# A nanobody against a Brevundimonas BLUF protein

The target is a BLUF domain-containing protein from Brevundimonas, possibly a single domain of it: MARSLERLAYRSRATVSVDSLLLIADVLAVSQRNNRRDGVSGALTYSDGVFFQVVEGYPEDLDRLLRRLSEDPRHSAITIVHRAPVAGRLFGEWSMTAPRIAPDLAPAMKKAVEESDIAPSLAIETLRRLATASPQAD

The starting binder is a nanobody: EVQLVESGGGLVQAGGSLGLSCSASGLTSSILFMGWYRQAPGKQREFVARITSDGSIVYADTVKGRFTISRDNAKNTVYLQMNSLKPEDTAVYYCSSLSRTVQFYWGQGTLVTVSS

Backbone model:
């Protein structure tokens, strides 16, 4: 049965410190497991207490993902900046990836995240390019 | 406070048509979409159709070509026109809305029964 694929982009603020690469890796591993189970693909980035996440999947699975986020006390200020039907996946190779961002590229990614409410397509494309250029094993 | 009220449910024979409406009050500018879900007896609630604030429309594959969602922005009302109804469409139909801050809103539901 063919189903309508969607892409969802959102920001959130972590309520705990995520200065540790081990903490980010733990969050990534849980996301990969849940996403693999639910047929969701995506990428995330984190800077200065702010997560920016782009996920792709079917409406019911993305609704369930959003309910989990809204009930999780470890996220605050969750804001959906984009949700739309799409013809294909940009991040289909990963259940979730967190690309390494070279220090000279970090300001551009941070700026794109900060402006994602007015320019979500640019923020999504910037993350896509970083994920493709610096892939991590899923 | 956001309130969603459905109307238009009822009994209809297979192959027939039925129109549902959902009136909303208390909506804010932060609403991402309004739409319809349904729940058949003993089944999980499933997505049917939605219309986003920018006019984008998404249908579940099981209803494409048979159902049409539309919106009257002046009345804060969404409509679901259901044609070529099948017994498998029998369910309680819920109006739903989602805000950009991930607040889910649900109506009370309206029963649609499709008899053979």
């Amino acid at each position: 049965m063919a189903r309508s694929l969607e892409r969802l982009a959102y920001r959130s603020r972590a309520t705990v410190s995520v200065d540790s690469l081990l903490l980010i890796a733990d969050v990534l591993a849980v996301s990969q497991r849940n996403n693999r189970r639910d047929g969701v693909s995506g990428a995330l980035t984190y800077s200065d207490g702010v997560f920016f996440q782009v996920v792709e999947g079917y409406p019911e699975d993305l609704d369930r993902l959003l309910r989990r986020l809204s009930e999780d006390p470890r996220h605050s200020a969750i804001t959906i900046v984009h949700r739309a039907p799409v013809a294909g996946r940009l991040f289909g190779e990963w259940s979730m990836t967190a690309p390494r961002i070279a220090p000279d590229l970090a300001p551009a990614m941070k700026k794109a995240v900060e402006e994602s409410d007015i320019a979500p397509s640019l923020a999504i494309e910037t993350l896509r390019r970083l994920a493709t250029a610096s892939p991590q094993a899923d | 406070e956001v309130q969603l009220v459905e109307s238009g449910g009822g009994l209809v024979q297979a192959g027939g048509s039925l129109g549902l409406s959902c009136s909303a009050s208390g909506l804010t500018s932060s609403i991402l979409f309004m739409g319809w879900y349904r729940q058949a007896p003993g089944k999980q609630r499933e997505f049917v159709a939605r219309i986003t604030s920018d006019g984008s429309i998404v249908y579940a594959d099981t209803v494409k070509g048979r159902f049409t969602i539309s919106r009257d922005n002046a009345k804060n009302t969404v409509y679901l026109q259901m044609n070529s109804l099948k017994p498998e469409d029998t369910a309680v139909y819920y109006c739903s809305s989602l805000s950009r801050t991930v607040q889910f809103y649900w109506g009370q539901g309206t029963l649609v029964t499709v008899s053979s």

The site on the target spans a helix (P59 to S70), neighbouring strands (E6 and T79 to P85), the loop residue I78 and the N-terminus (M1 to S4). Numbering runs sequentially along each chain, rather than following an antibody scheme.

All structures and effects here come from comparing computed models, not from measurement. Each candidate carries mutations in the nanobody and is judged against the parent sequence, the best design up to that point.

## The helix face and CDR2

The first candidate changes D to E at position 54 and F to W at position 104. D54, in CDR2, has no lasting contact, while F104, in CDR3, rests on target L66 and R67. Predicted affinity is higher, and this becomes the parent sequence. W104 now lies against target D63, and E54 remains free. Elsewhere, binder V58 meets target E6, and binder K64 hydrogen bonds to the backbone of target A2. The larger ring may cover the helix better, though its effect cannot be separated from that of E54.

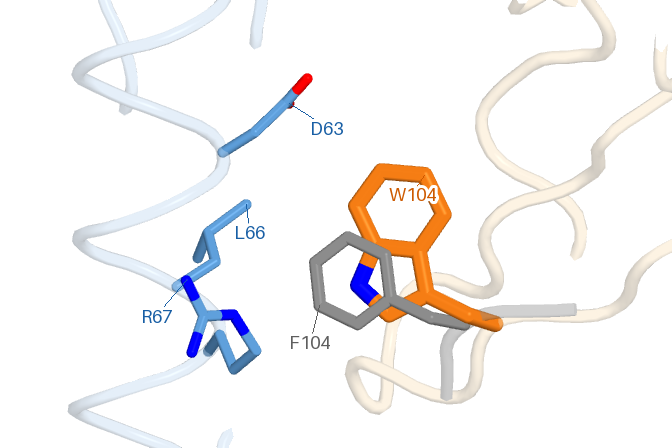
F to W at position 104 beside target D63, L66 and R67, with the old side chain gray, the new one orange and target residues blue. Throughout, dashed lines are the polar contacts of just the one model drawn; the text counts only contacts that most of the models share.

Next come F to T at position 33 in CDR1 and, in CDR2, R to H at position 50, S to G at position 56 and I to A at position 57. R50 forms salt bridges with target E6 and D63 but sits near the like charge of target R83. F33 grazes that arginine, S56 rests on target P85, and I57 brushes it. The modelled interaction gets stronger, and all four mutations are kept. H50 hydrogen bonds to target E6, binder L98 settles against target I80, and the other new residues make only glancing contact. A largely neutral histidine plausibly satisfies the glutamate without repelling the arginine.

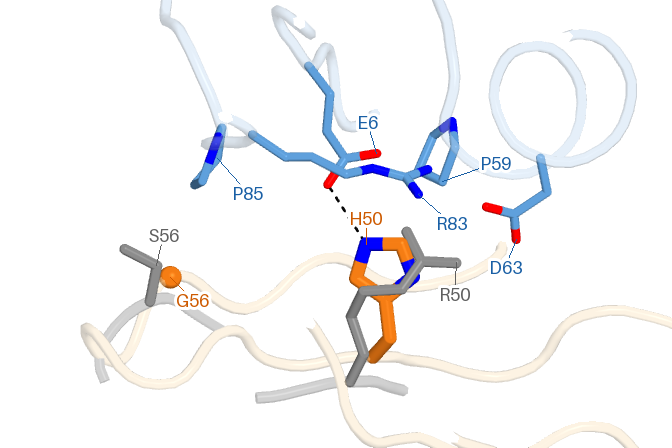
R to H at position 50 and S to G at position 56, near target E6, D63, R83 and P85.

## The strand edge and nearby loops

A CDR3 candidate pairs L to V at position 98 with T to N at position 101. L98 lies against target I80, and T101 skims target I78. Predicted affinity is much lower, with no reliable binding pose. Valine may be too short to reach the isoleucine, but there are no new contacts to confirm this. The parent sequence stands.

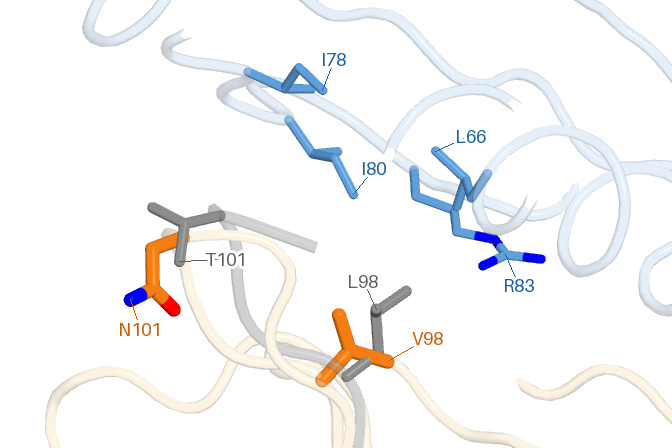
L to V at position 98 and T to N at position 101, overlaid on the parent pose by target I78 and I80.

Another combines L to Y at position 32 in CDR1 with R to M at position 100 in CDR3. L32 touches target I80 and R83. R100 pairs backbone to backbone with that isoleucine and also bonds to its backbone through the side chain. The pair is expected to reduce affinity sharply and is dropped. Y32 adds contact with target H82 and a hydrogen bond to the backbone of target R83, while M100 retains only the backbone pairing. The lost arginine bond, or the bulk of tyrosine, may outweigh the added contact.

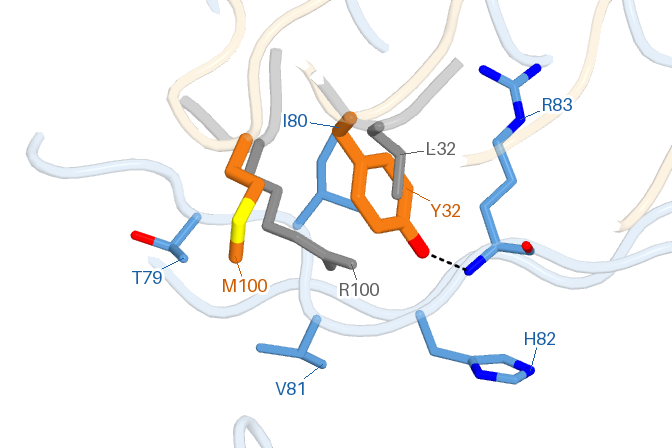
L to Y at position 32 and R to M at position 100, along target T79 to R83.

The following candidate has T to V at position 52, V to A at position 58, L to V at position 98 and T to I at position 101. V58 nestles among target S4, E6, P59 and P85, and L98 meets target I80. T52 and T101 only brush target R83 and I78, respectively. The modelled interaction gets far weaker, and the pose is uncertain. Shortening both V58 and L98 probably leaves gaps in the packing.

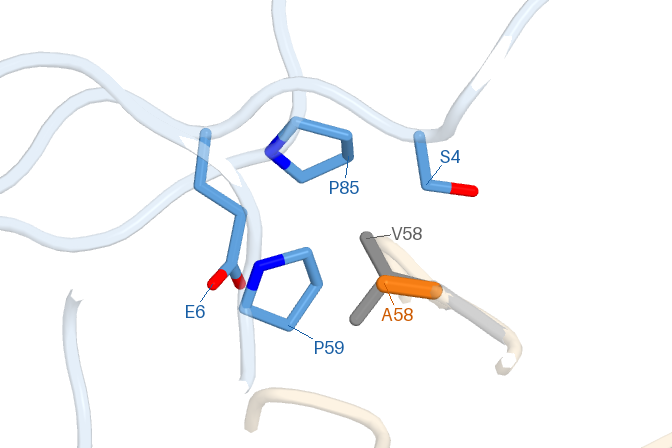
V to A at position 58, overlaid on the parent pose among target S4, E6, P59 and P85.

Consider next L to Y at position 32, H to R at position 50, T to D at position 52 and W to M at position 104. L32 contacts target I80 and R83, H50 bonds to target E6, T52 grazes target R83, and W104 covers target D63 and R67. Predicted affinity falls steeply, and no dependable complex emerges. Restoring a positive charge near the target's R83 could hurt, as could removing the ring from the helix.

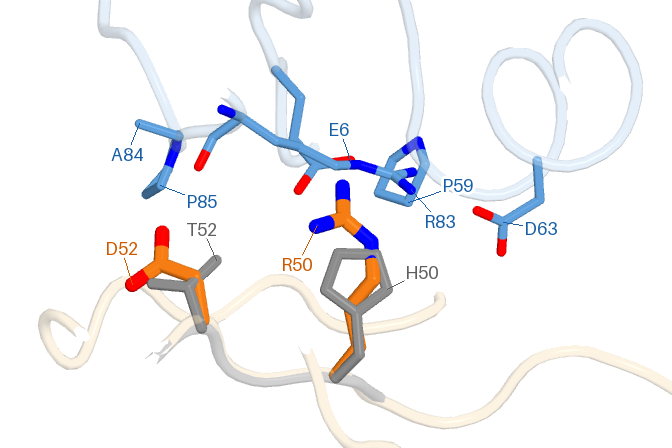
H to R at position 50 and T to D at position 52, overlaid on the parent pose near target E6, D63 and R83.

G to I at position 56 then accompanies T to Y at position 101. The old residues lightly touch target P85 and I78, respectively. A large reduction in affinity is expected, with the pose left in doubt. Such faint contacts do not explain the loss, although bulkier residues might distort the loops.

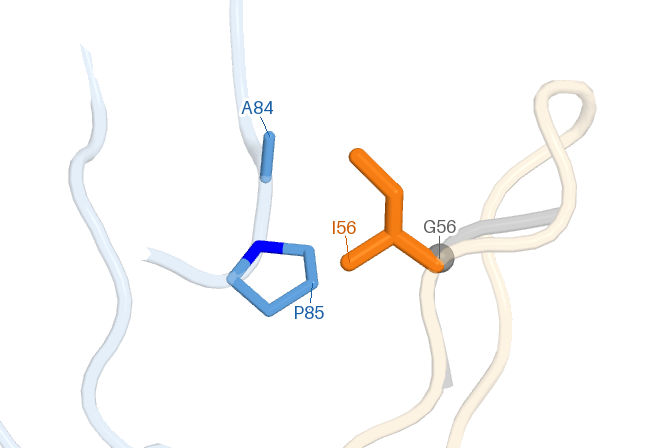
G to I at position 56, overlaid on the parent pose beside target A84 and P85.

The next pairing is L to V at position 32 and Q to K at position 103. L32 sits against target I80 and R83, while Q103, in CDR3, has no persistent partner. These mutations are expected to enhance affinity, and the candidate becomes the parent sequence. V32 keeps both contacts, K103 stays free, and binder K64 gains contact with target M1. A compact side chain may let CDR1 seat better, consistent with the tyrosine results, but K103 could also contribute.

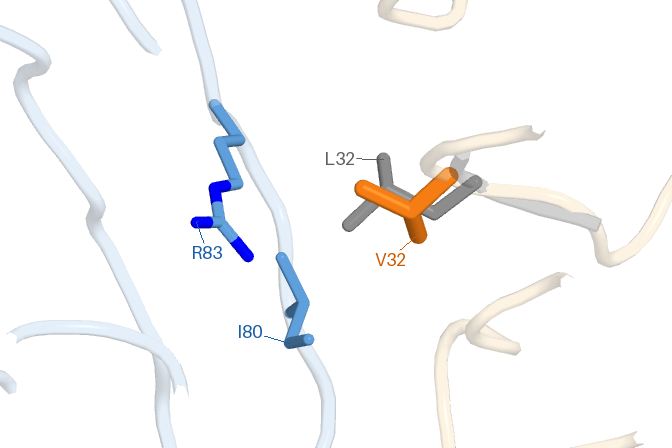
L to V at position 32, against target I80 and R83.

A further candidate makes T to I at position 33, T to S at position 52, Y to L at position 59 and R to E at position 100. T33 skims target R83, T52 now rests on it, and Y59 brushes target S4. R100 holds the backbone of target I80. Predicted affinity is far lower, and the binder cannot be placed with confidence. One likely cost is that a charged glutamate cannot donate the hydrogen bond that arginine supplies.

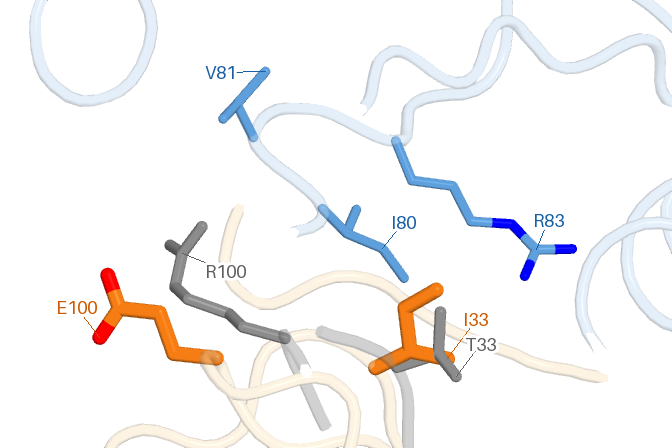
R to E at position 100 and T to I at position 33, overlaid on the parent pose near target I80, V81 and R83.

## The proline niche and the helix–strand groove

V to Y at position 58 is tried with V to L at position 102. V58 occupies the niche formed by target S4, E6, P59 and P85, and V102, in CDR3, sits between target L66, I78 and I80. The modelled interaction weakens greatly and yields no trustworthy pose. Either space may be too tight for the larger residue.

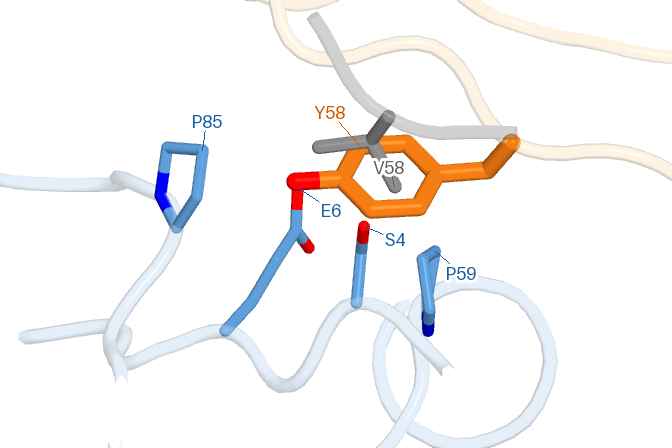
V to Y at position 58, with target S4, E6, P59 and P85.

Another candidate joins T to S at position 52 with V to W at position 102. T52 lies on target R83, and V102 fills the groove at target L66, I78 and I80. The combination is expected to reduce affinity greatly, and its pose is unresolved. Tryptophan probably overfills the groove, while serine gives up a methyl group.

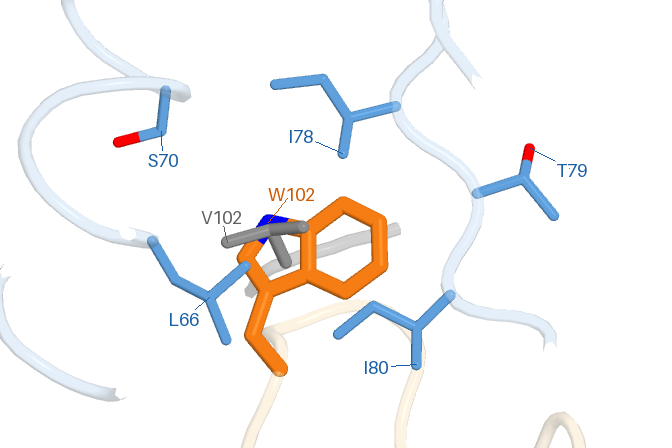
V to W at position 102, with target L66, S70, I78 and I80.

Then come V to K at position 58 and R to Y at position 100, replacing the valine between target P59 and P85 and the arginine bonded to target I80. Predicted affinity drops a long way, with no convincing pose. Lysine might seem suited to nearby target E6, but it is a long, charged occupant for a partly nonpolar niche. Tyrosine may also fail to reproduce the arginine's bond.

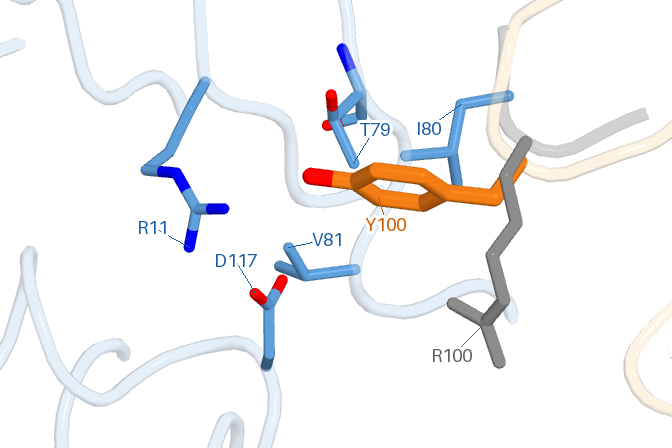
R to Y at position 100, overlaid on the parent pose near target T79, I80 and V81.

V to A at position 58 is next combined with L to F at position 98. V58 contacts the niche around target P59 and P85, and L98 contacts target I80. The modelled interaction is much weaker and its geometry uncertain. Since valine at position 98 also appears in poorer candidates, leucine's shape may matter more than hydrophobicity alone, though A58 could account for this loss.

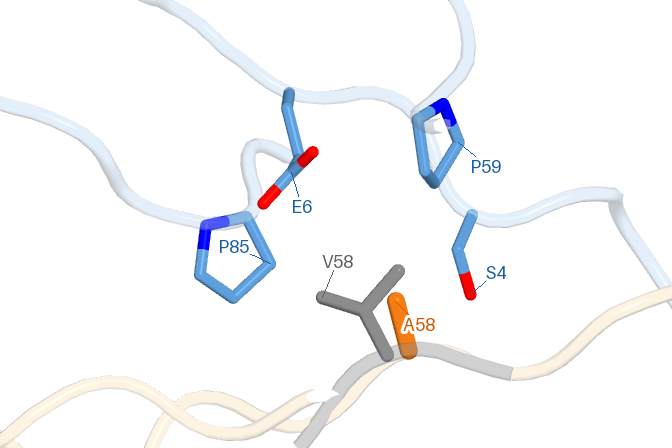
V to A at position 58, overlaid on the parent pose with target S4, E6, P59 and P85.

## Across the strands and helix

One candidate carries H to N at position 50, V to I at position 58, T to V at position 101 and W to H at position 104. H50 bonds to target E6, V58 fills the proline niche, T101 grazes target I78, and W104 rests on target D63. Predicted affinity is markedly lower, without a reliable pose. Each mutation is fairly conservative, so small mismatches in shape may be adding up.

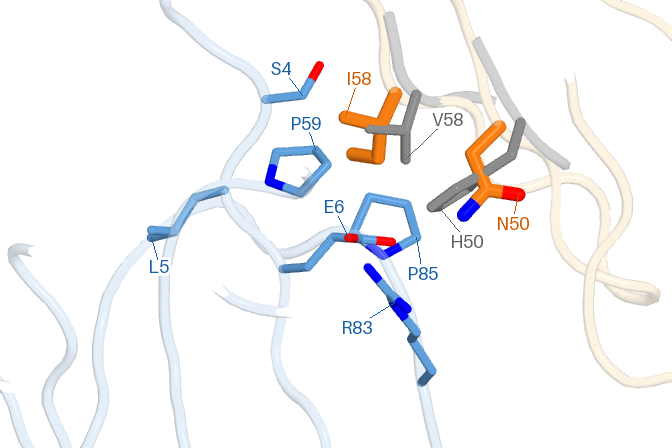
V to I at position 58 and H to N at position 50, overlaid on the parent pose near target E6, P59, R83 and P85.

Another has H to K at position 50, T to D at position 52, T to R at position 101 and V to I at position 102. The old residues meet target E6, R83, I78 and the groove beside L66, in that order. The modelled interaction gets far weaker, and no pose is well supported. Although D52 could in principle pair with target R83, K50 would bring a positive charge back near it, and I102 may crowd the groove.

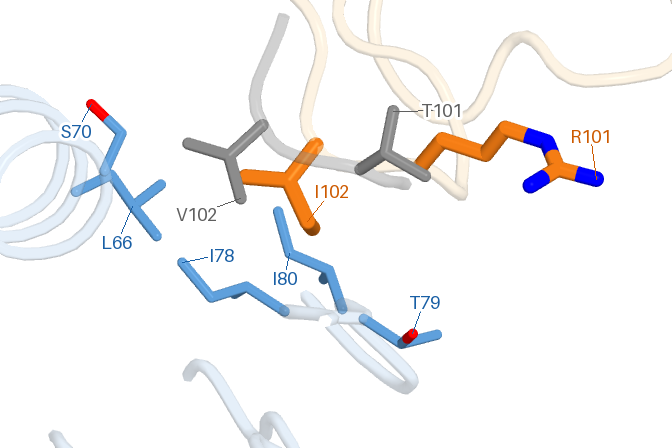
V to I at position 102 and T to R at position 101, overlaid on the parent pose by target L66, I78 and I80.

T to D at position 33 comes with Y to I at position 59, L to A at position 98 and T to G at position 101. L98 presses on target I80, while T33, Y59 and T101 only skim target R83, S4 and I78, respectively. Affinity is expected to be greatly reduced, and the placement is doubtful. Alanine probably loses the isoleucine contact, and glycine may loosen CDR3.

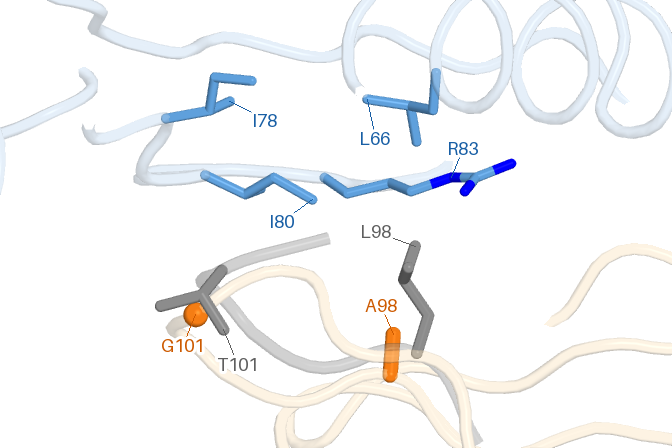
L to A at position 98 and T to G at position 101, overlaid on the parent pose near target I78 and I80.

Within CDR3, V to G at position 102 is paired with W to R at position 104. V102 touches target L66, I78 and I80, and W104 touches target D63. Predicted affinity is much lower, with no credible pose. Glycine would leave the groove empty, and any attraction between arginine and the target's aspartate appears insufficient to compensate.

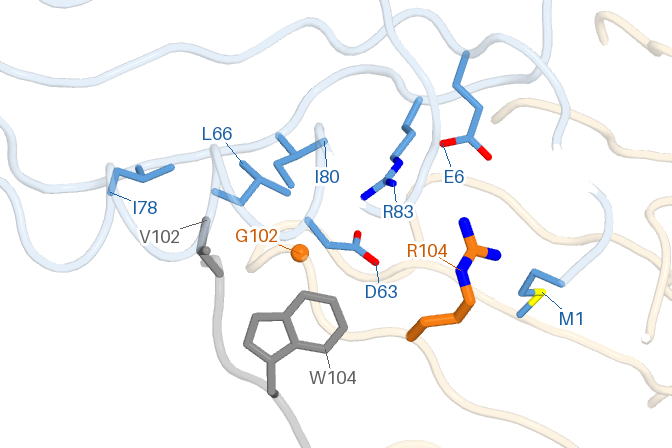
V to G at position 102 and W to R at position 104, with target D63, L66, I78 and I80.

## The whole interface

The best design is the candidate that introduces V32 and K103, and it also retains T33, H50, E54, G56, A57 and W104. Its predicted affinity is far higher than that of the starting nanobody, and its interface is modelled with confidence.

Its sequence is: EVQLVESGGGLVQAGGSLGLSCSASGLTSSIVTMGWYRQAPGKQREFVAHITSEGGAVYADTVKGRFTISRDNAKNTVYLQMNSLKPEDTAVYYCSSLSRTVKWYWGQGTLVTVSS

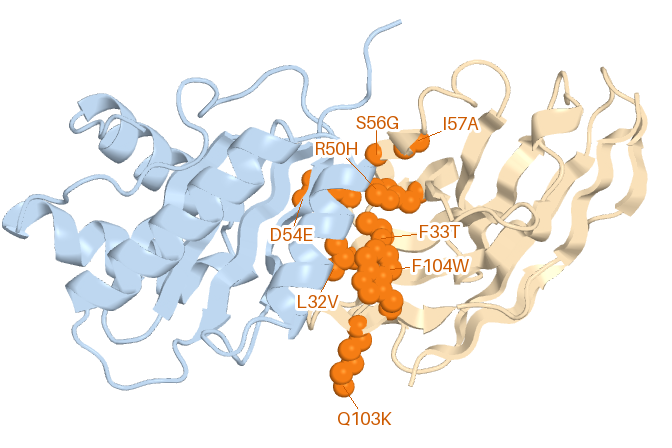
The final complex, with the target pale blue, the binder pale orange and side chains that differ from the start as orange spheres.

The predictions favor closely fitted aliphatic residues around the target's I80: binder V32, L98 and V102, the last also reaching target L66 and I78. They favor another valine at position 58, between target P59 and P85, and a large aromatic at position 104, against the helix.

The favored polar contacts are binder R100 with the backbone of target I80 and binder H50 with target E6. In the best model, binder E54 also bonds to target H82, and binder T52 rests on target R83. The framework contributes too: Y37 bonds to target D63, F47 lies on target P59, D61 forms a salt bridge with target R3, and K64 holds target M1 and A2.

The models argue against resizing the side chains at positions 58, 98 and 102, adding bulk at 32, placing a positive charge at 50, or replacing R100. Every candidate that alters the lightly touching T101 also fares poorly. Because mutations always come in groups, these preferences are inferences from recurring patterns, and none is established for a single residue alone.